The target was the hydrogenase assembly protein HupF from Cyanophyceae: MCLAVPGQVVAIVSGDQQLATVDLSGVRRSVSLACLVTPDRPIEQWVGRWVVVHAGFALEELDVAAATETLTWIDRLITPA

The starting design was an 85-residue minibinder: SNMSPEQIREEMRDIGRLFLNILLEAESEGEVEKYKRLFRKVVERRRDNARVLKREVASIAEEEDEEGKEIARILIRIIEEVLNA

Structure prediction before any mutation:
Amino acid sequence: MCLAVPGQVVAIVSGDQQLATVDLSGVRRSVSLACLVTPDRPIEQWVGRWVVVHAGFALEELDVAAATETLTWIDRLITPA
Amino acid sequence: SNMSPEQIREEMRDIGRLFLNILLEAESEGEVEKYKRLFRKVVERRRDNARVLKREVASIAEEEDEEGKEIARILIRIIEEVLNA
Repeated sequence: MCLAVPGQVVAIVSGDQQLATVDLSGVRRSVSLACLVTPDRPIEQWVGRWVVVHAGFALEELDVAAATETLTWIDRLITPA
Repeated sequence: SNMSPEQIREEMRDIGRLFLNILLEAESEGEVEKYKRLFRKVVERRRDNARVLKREVASIAEEEDEEGKEIARILIRIIEEVLNA
């Protein structure tokens, strides 16, 4: 299983290519939103949204509660008490 | 969208390749079923491009060994089901 990483969409790179900048726990990467963008939800509406990223693609939208929980678990693993 | 037909074809080929590789790497029947369901959702979201996607998956299959060709047939079946729904 390849690692699926949560991230927040922070900016649009190219609407024509369905590319956005996603913040993956402090590291910013260009990520394709081709699996998520529809006519009803064009790329502009994805800024600020949380997604699960795999192999350079955002595969699913992640709600805020799930994203927060995931990031809390990651933080607990890295940050000593 | 301002995507050209060539850009749409390339995008659909990238999606097809992505899911073929995901299914090749799946380690359980649960993962296989999860990613088949996700692929169906992607095809549904991109219904207007589903015929292009089908064509690109078939083209990718020509480059694959027997295992990859089997996965491509699974993906094509899913695309056909969405198109016929």

The site combined a target loop, running from Ala34 to Thr38, with strand residues including His54, Phe57, Leu59 and Glu60. The binder's first helix laid Glu11 and Ile15 against target Ala34, Leu18 against target Phe57, and Ile22 against target His54. Its second helix brought Leu38 to target Leu59 and Glu60, while binder Val42, Arg45 and Arg46 met the loop. All structures here were computed, and every statement about binding rests on a prediction of the interface, with nothing measured.

The first round tried R45Y, which was predicted to bind far worse than the start. Binder Arg45 had hydrogen-bonded to the backbone of target Cys35 and rested against target Leu36 and Thr38. With tyrosine, the binder could not be placed reliably. A rigid ring probably could not reproduce the long, flexible reach of arginine.

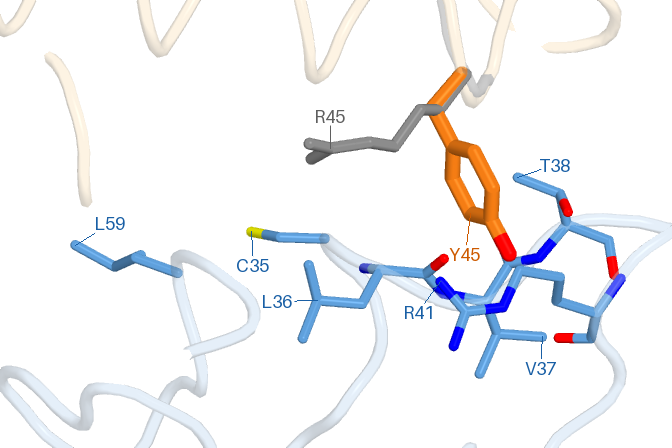
R45Y laid onto the earlier design's pose, with the old side chain gray, the new one orange and target residues, including Cys35, Leu36 and Thr38, blue. Dashes in these pictures mark polar contacts in a single prediction; the description keeps to bonds found in a majority of the models.

Next came E25I, and predicted binding was sharply reduced. Glu25, on the binder's first helix, had only grazed target Cys2, and the variant had no dependable docking position. So slight a contact does not explain so large a loss.

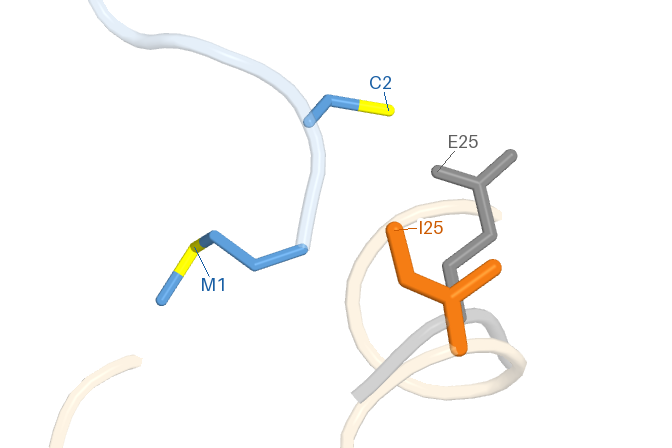
E25I laid onto the earlier design's pose, beside target Met1 and Cys2.

In the third round, I22H came out far behind in the prediction. Binder Ile22 had offered a nonpolar surface to target His54, and with histidine the binding arrangement became uncertain. A flat, more polar ring may have been a poor substitute for that compact hydrocarbon.

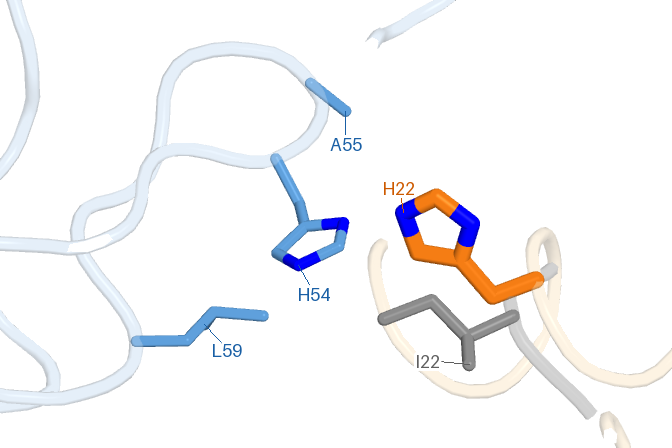
I22H with target His54, Ala55 and Leu59.

The swap L18F was predicted to be severely damaging. Binder Leu18 had nestled against target Phe57, whereas the variant yielded no trustworthy complex. Two aromatic rings can pack well together, but they need room and a suitable angle, which this spot may not have offered.

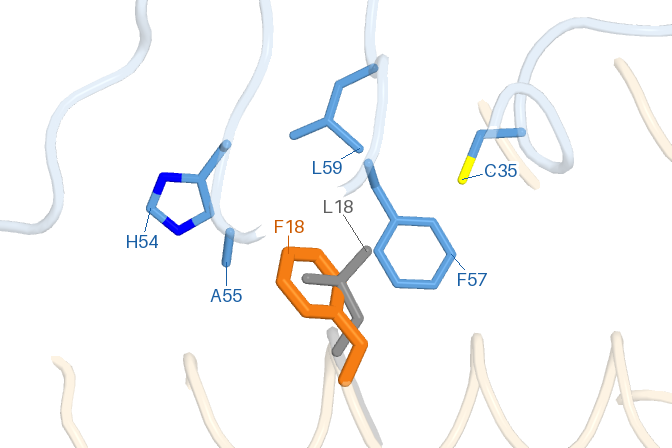
L18F among target Cys35, His54, Phe57 and Leu59.

With V42T, predicted binding was improved, and the variant became the current lead. Binder Thr42 lay against target Cys35, as valine had. Elsewhere, target Leu59 lost its contact with binder Leu38 and gained one with binder Phe19. Threonine keeps valine's branched shape while replacing a methyl with a hydroxyl, which might suit a position near exposed loop backbone. No new hydrogen bond to the target appeared, however, so the cause remained unclear.

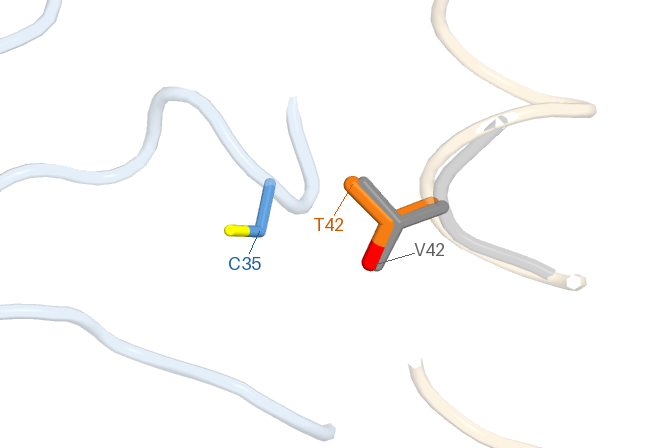
V42T next to target Cys35.

Round six introduced L38K, which was expected to reduce affinity greatly relative to the current lead. Binder Leu38 had leaned on target Glu60. Although lysine offered the opposite charge to that glutamate, no convincing bound structure emerged. The nonpolar packing of leucine may have been worth more than a possible charge pair.

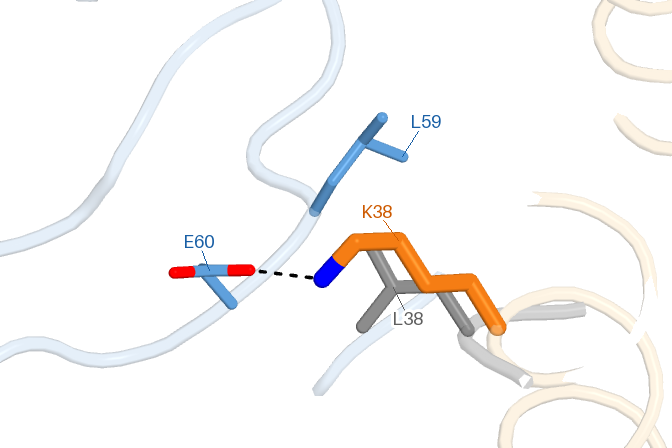
L38K with target Leu59 and Glu60.

F19L, on the first helix, was predicted to bind much worse. Binder Phe19 touched target Leu59 in the current lead, and the leucine variant could not be positioned with confidence. The smaller side chain perhaps left a gap, either at the interface or between the binder's own helices.

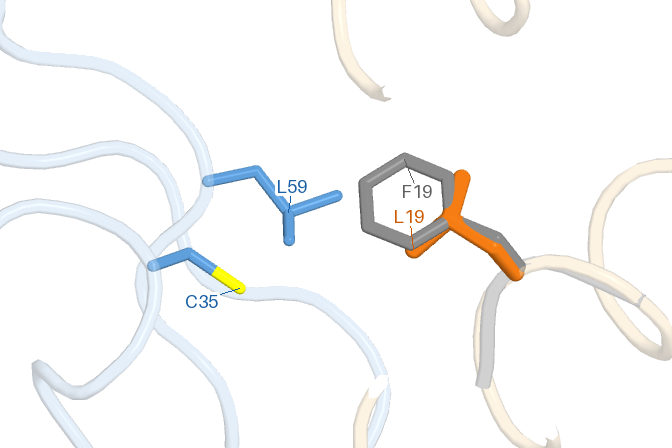
F19L laid onto the earlier design's pose, near target Cys35 and Leu59.

The eighth round tested I15W, and it fell far behind in the prediction. Binder Ile15 had fitted against target Ala34 and Cys35, while tryptophan left the binding mode unresolved. Its broad double ring was plausibly the wrong shape for a place so close to the loop.

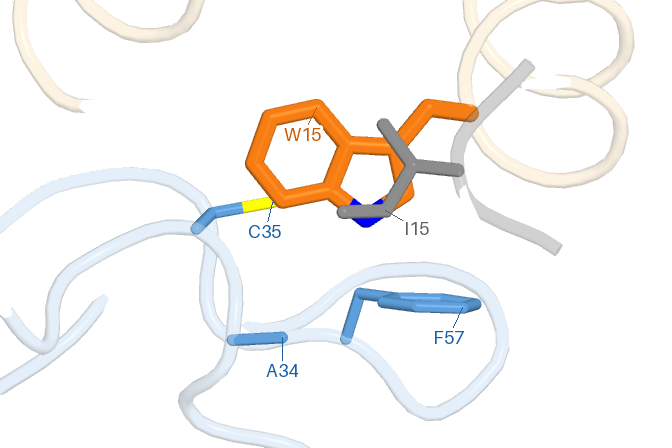
I15W with target Ala34, Cys35 and Phe57.

After T42L, predicted binding was greatly reduced. Binder Thr42 had sat against target Cys35, but no reliable contacts could be assigned to leucine. Valine and threonine are both small and branch at the beta carbon, right beside the backbone, which suggests that the longer leucine did not fit.

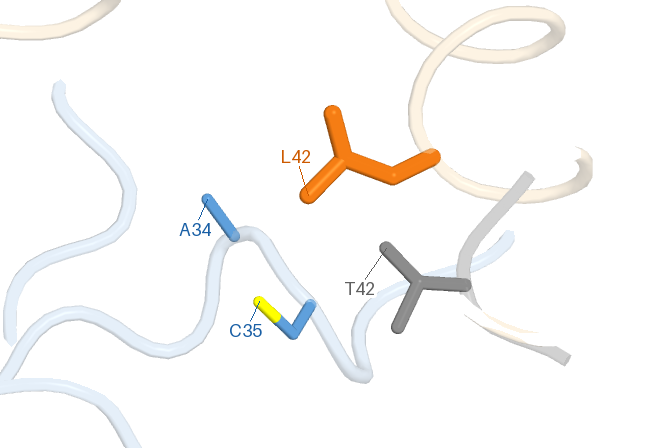
T42L beside target Ala34 and Cys35.

Round ten made the swap Y35L, predicted to be highly damaging. Tyr35, on the binder's second helix, had rested on target Leu59, and without it the placement of the binder was doubtful. Leucine kept some hydrophobic character but probably lacked the reach and broad face of the ring.

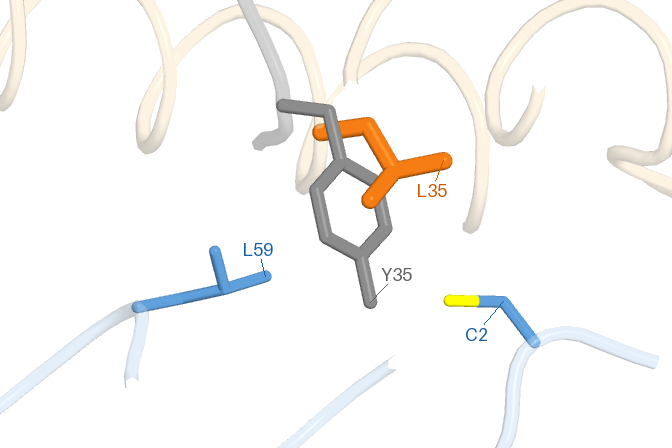
Y35L with target Cys2 and Leu59.

E11W followed and was expected to lower affinity steeply. Binder Glu11 had lain against target Ala34, and the tryptophan variant gave no well-defined complex. This position may need a slim, polar side chain that can touch the target while keeping its tip in water.

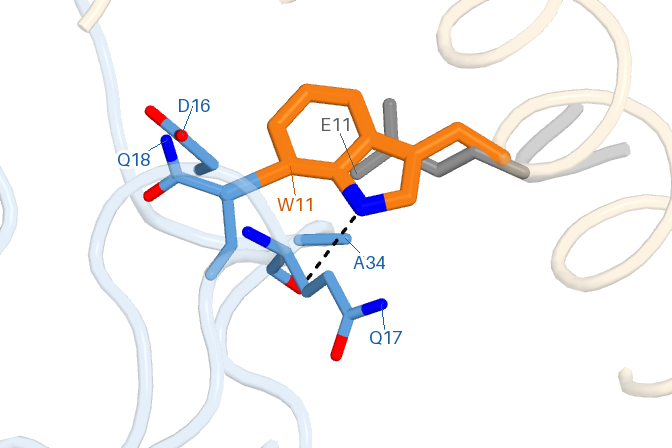
E11W near target Asp16, Gln17, Gln18 and Ala34.

In round twelve, L38R was predicted to bind far worse than the current lead. The contact between binder Leu38 and target Glu60 gave way to an uncertain arrangement of the two chains. Arginine thus echoed lysine, strengthening the inference that a long, positively charged side chain did not suit this position.

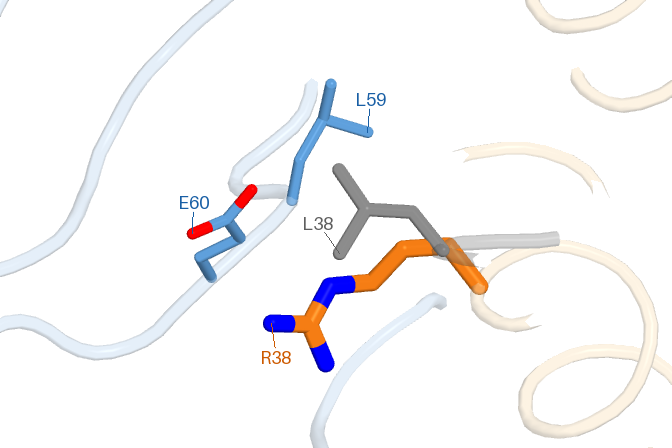
L38R alongside target Leu59 and Glu60.

The prediction put the next swap, R46F, a long way behind. Binder Arg46 had donated a hydrogen bond to the backbone of target Ala34. A phenylalanine side chain has no donor, and the variant could not be docked convincingly. Losing that polar link, adding a stiff ring, or both could account for the result.

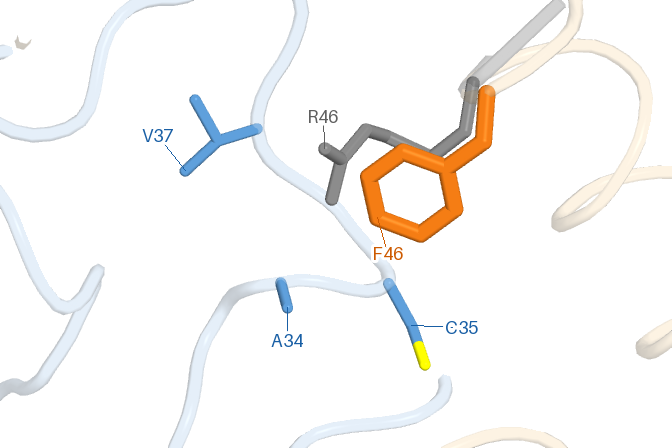
R46F with target Ala34, Cys35 and Val37.

At the same position, R46K was predicted to be advantageous, and it joined V42T in the current lead. Binder Lys46 kept the hydrogen bond to the backbone of target Ala34 and added one to that of target Val37. Its compact ammonium tip probably fitted among the loop's carbonyl oxygens better than the broad end of arginine. Binder Phe19 meanwhile lost touch with target Leu59, so that contact was apparently dispensable.

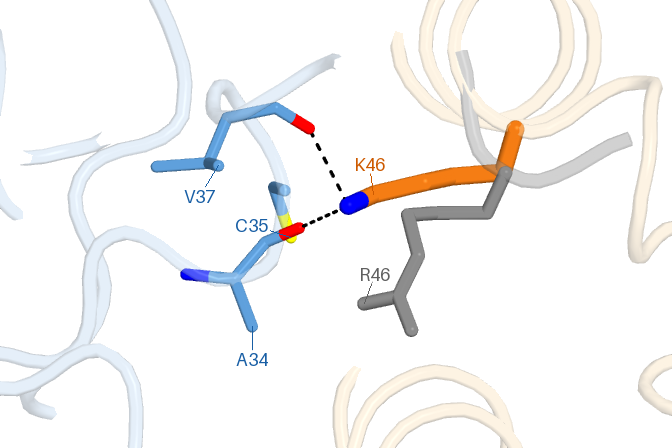
R46K with target Ala34, Cys35 and Val37.

Round fifteen retried L38K on this new background, and predicted binding was again heavily reduced. Binder Leu38 had still been resting against target Glu60, and lysine once more left the complex ill-defined. The added hydrogen bond at the loop evidently did not compensate.

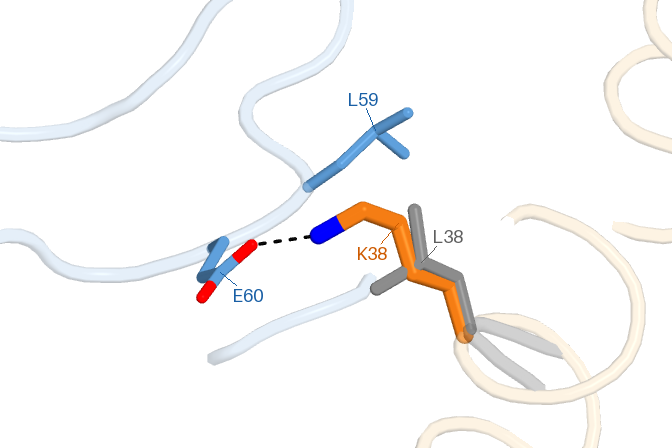
L38K beside target Leu59 and Glu60.

Then came I15L, predicted to bind much worse. Binder Leu15 still met target Ala34 and Cys35, as isoleucine had. Around it, binder Glu11 lost its contact with target Ala34, and binder Phe19 gained one with target Cys35. Leucine and isoleucine differ only in where they branch, so together with the tryptophan result, this suggested that precise shape mattered here beyond hydrophobicity.

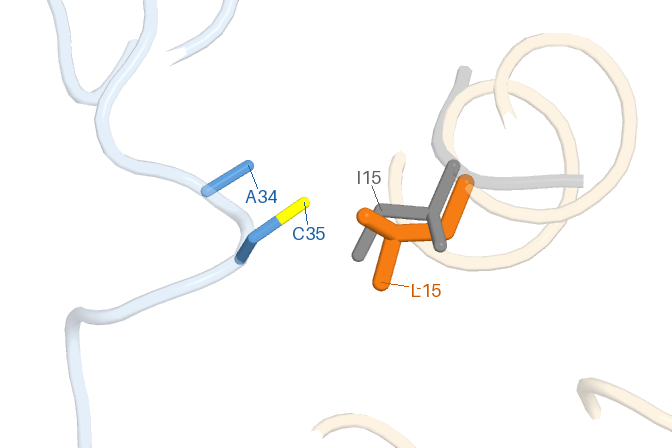
I15L next to target Ala34 and Cys35.

In round seventeen, L38I was expected to enhance affinity, and it was carried into the current lead. Binder Ile38 lay against target Glu60 just as leucine had, so the contacts alone do not explain the gain. The position stayed nonpolar, and the different branching may simply have given a closer fit.

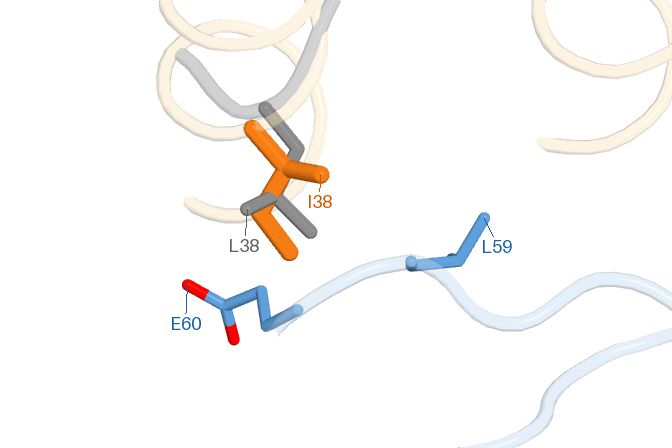
L38I with target Leu59 and Glu60.

The swap I38R came out far behind in the prediction. Where binder Ile38 had pressed against target Glu60, Arg38 formed a salt bridge with it, and binder Glu11 gained a hydrogen bond to target Gln18. Such bonds look attractive, but charged groups must shed water to make them. As with the earlier charged swaps here, they probably did not repay the loss of nonpolar packing.

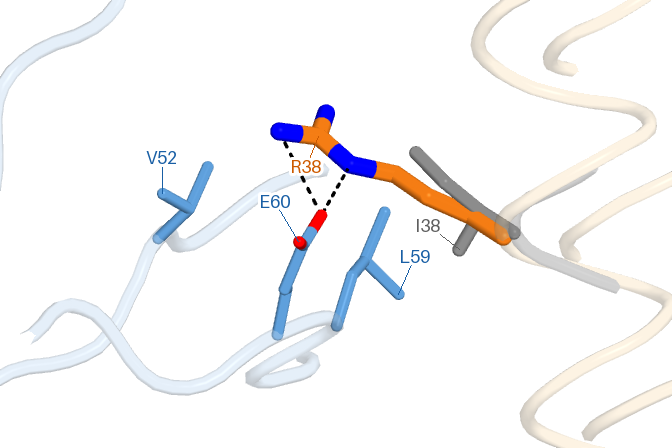
I38R among target Val52, Leu59 and Glu60.

With E11Q, predicted binding was essentially unchanged, and the current lead kept its glutamate. Binder Gln11 preserved the contact with target Ala34 and hydrogen-bonded to target Gln18, while binder Phe19 touched target Leu59 again. The extra contacts brought no clear benefit. Set beside the tryptophan result, this suggested that size and polarity mattered more here than negative charge.

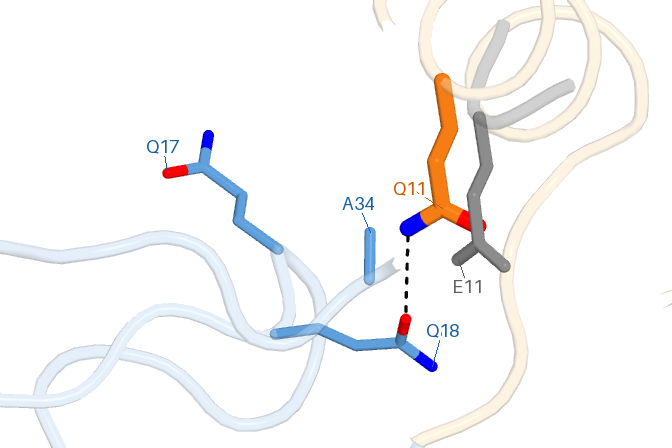
E11Q near target Gln17, Gln18 and Ala34.

The best design overall carried L38I/V42T/R46K and was predicted to bind far better than the start, with a confidently modelled interface. Its sequence was: SNMSPEQIREEMRDIGRLFLNILLEAESEGEVEKYKRIFRKTVERKRDNARVLKREVASIAEEEDEEGKEIARILIRIIEEVLNA

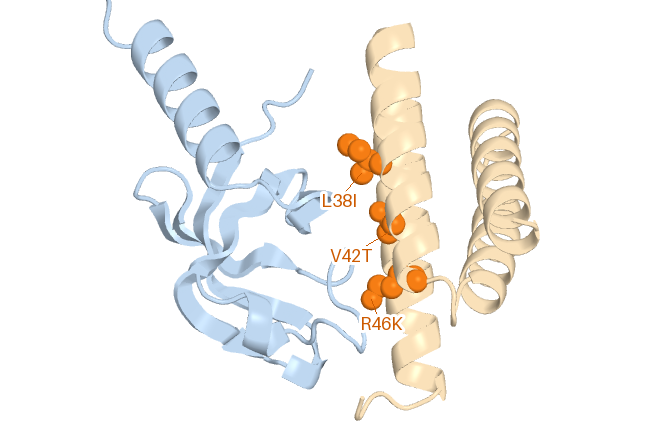
The whole final complex, with the target pale blue, the binder pale orange and the side chains of L38I/V42T/R46K as orange spheres.

Against HupF, the predictions favored a binder that held the backbone of the target loop with flexible hydrogen-bond donors. In the final model, binder Arg45 bonded to the backbone of target Cys35, as well as that of target Leu59 in a strand, and binder Lys46 bonded to the backbone of target Ala34 and Val37. Beside them, beta-branched side chains were preferred: binder Ile15 against target Ala34 and Cys35, and binder Thr42 against target Cys35. Binder position 11 accepted either glutamate or glutamine.

Along the strands, the predictions favored closely fitted hydrophobic packing, with binder Leu18 on target Phe57, binder Ile22 on target His54, binder Tyr35 on target Leu59 and binder Ile38 on target Glu60. The charge partner for that glutamate was binder Arg37. Binder Phe19 and Glu25 also seemed worth keeping, although their contacts did not show why. The changes to avoid in the binder were aromatic rings at positions 11, 15, 18, 22, 45 and 46, positive charge at position 38, and leucine as a stand-in at positions 15, 19, 35 and 42. Every predicted gain came from a modest change of shape or polarity in a side chain that already touched the target.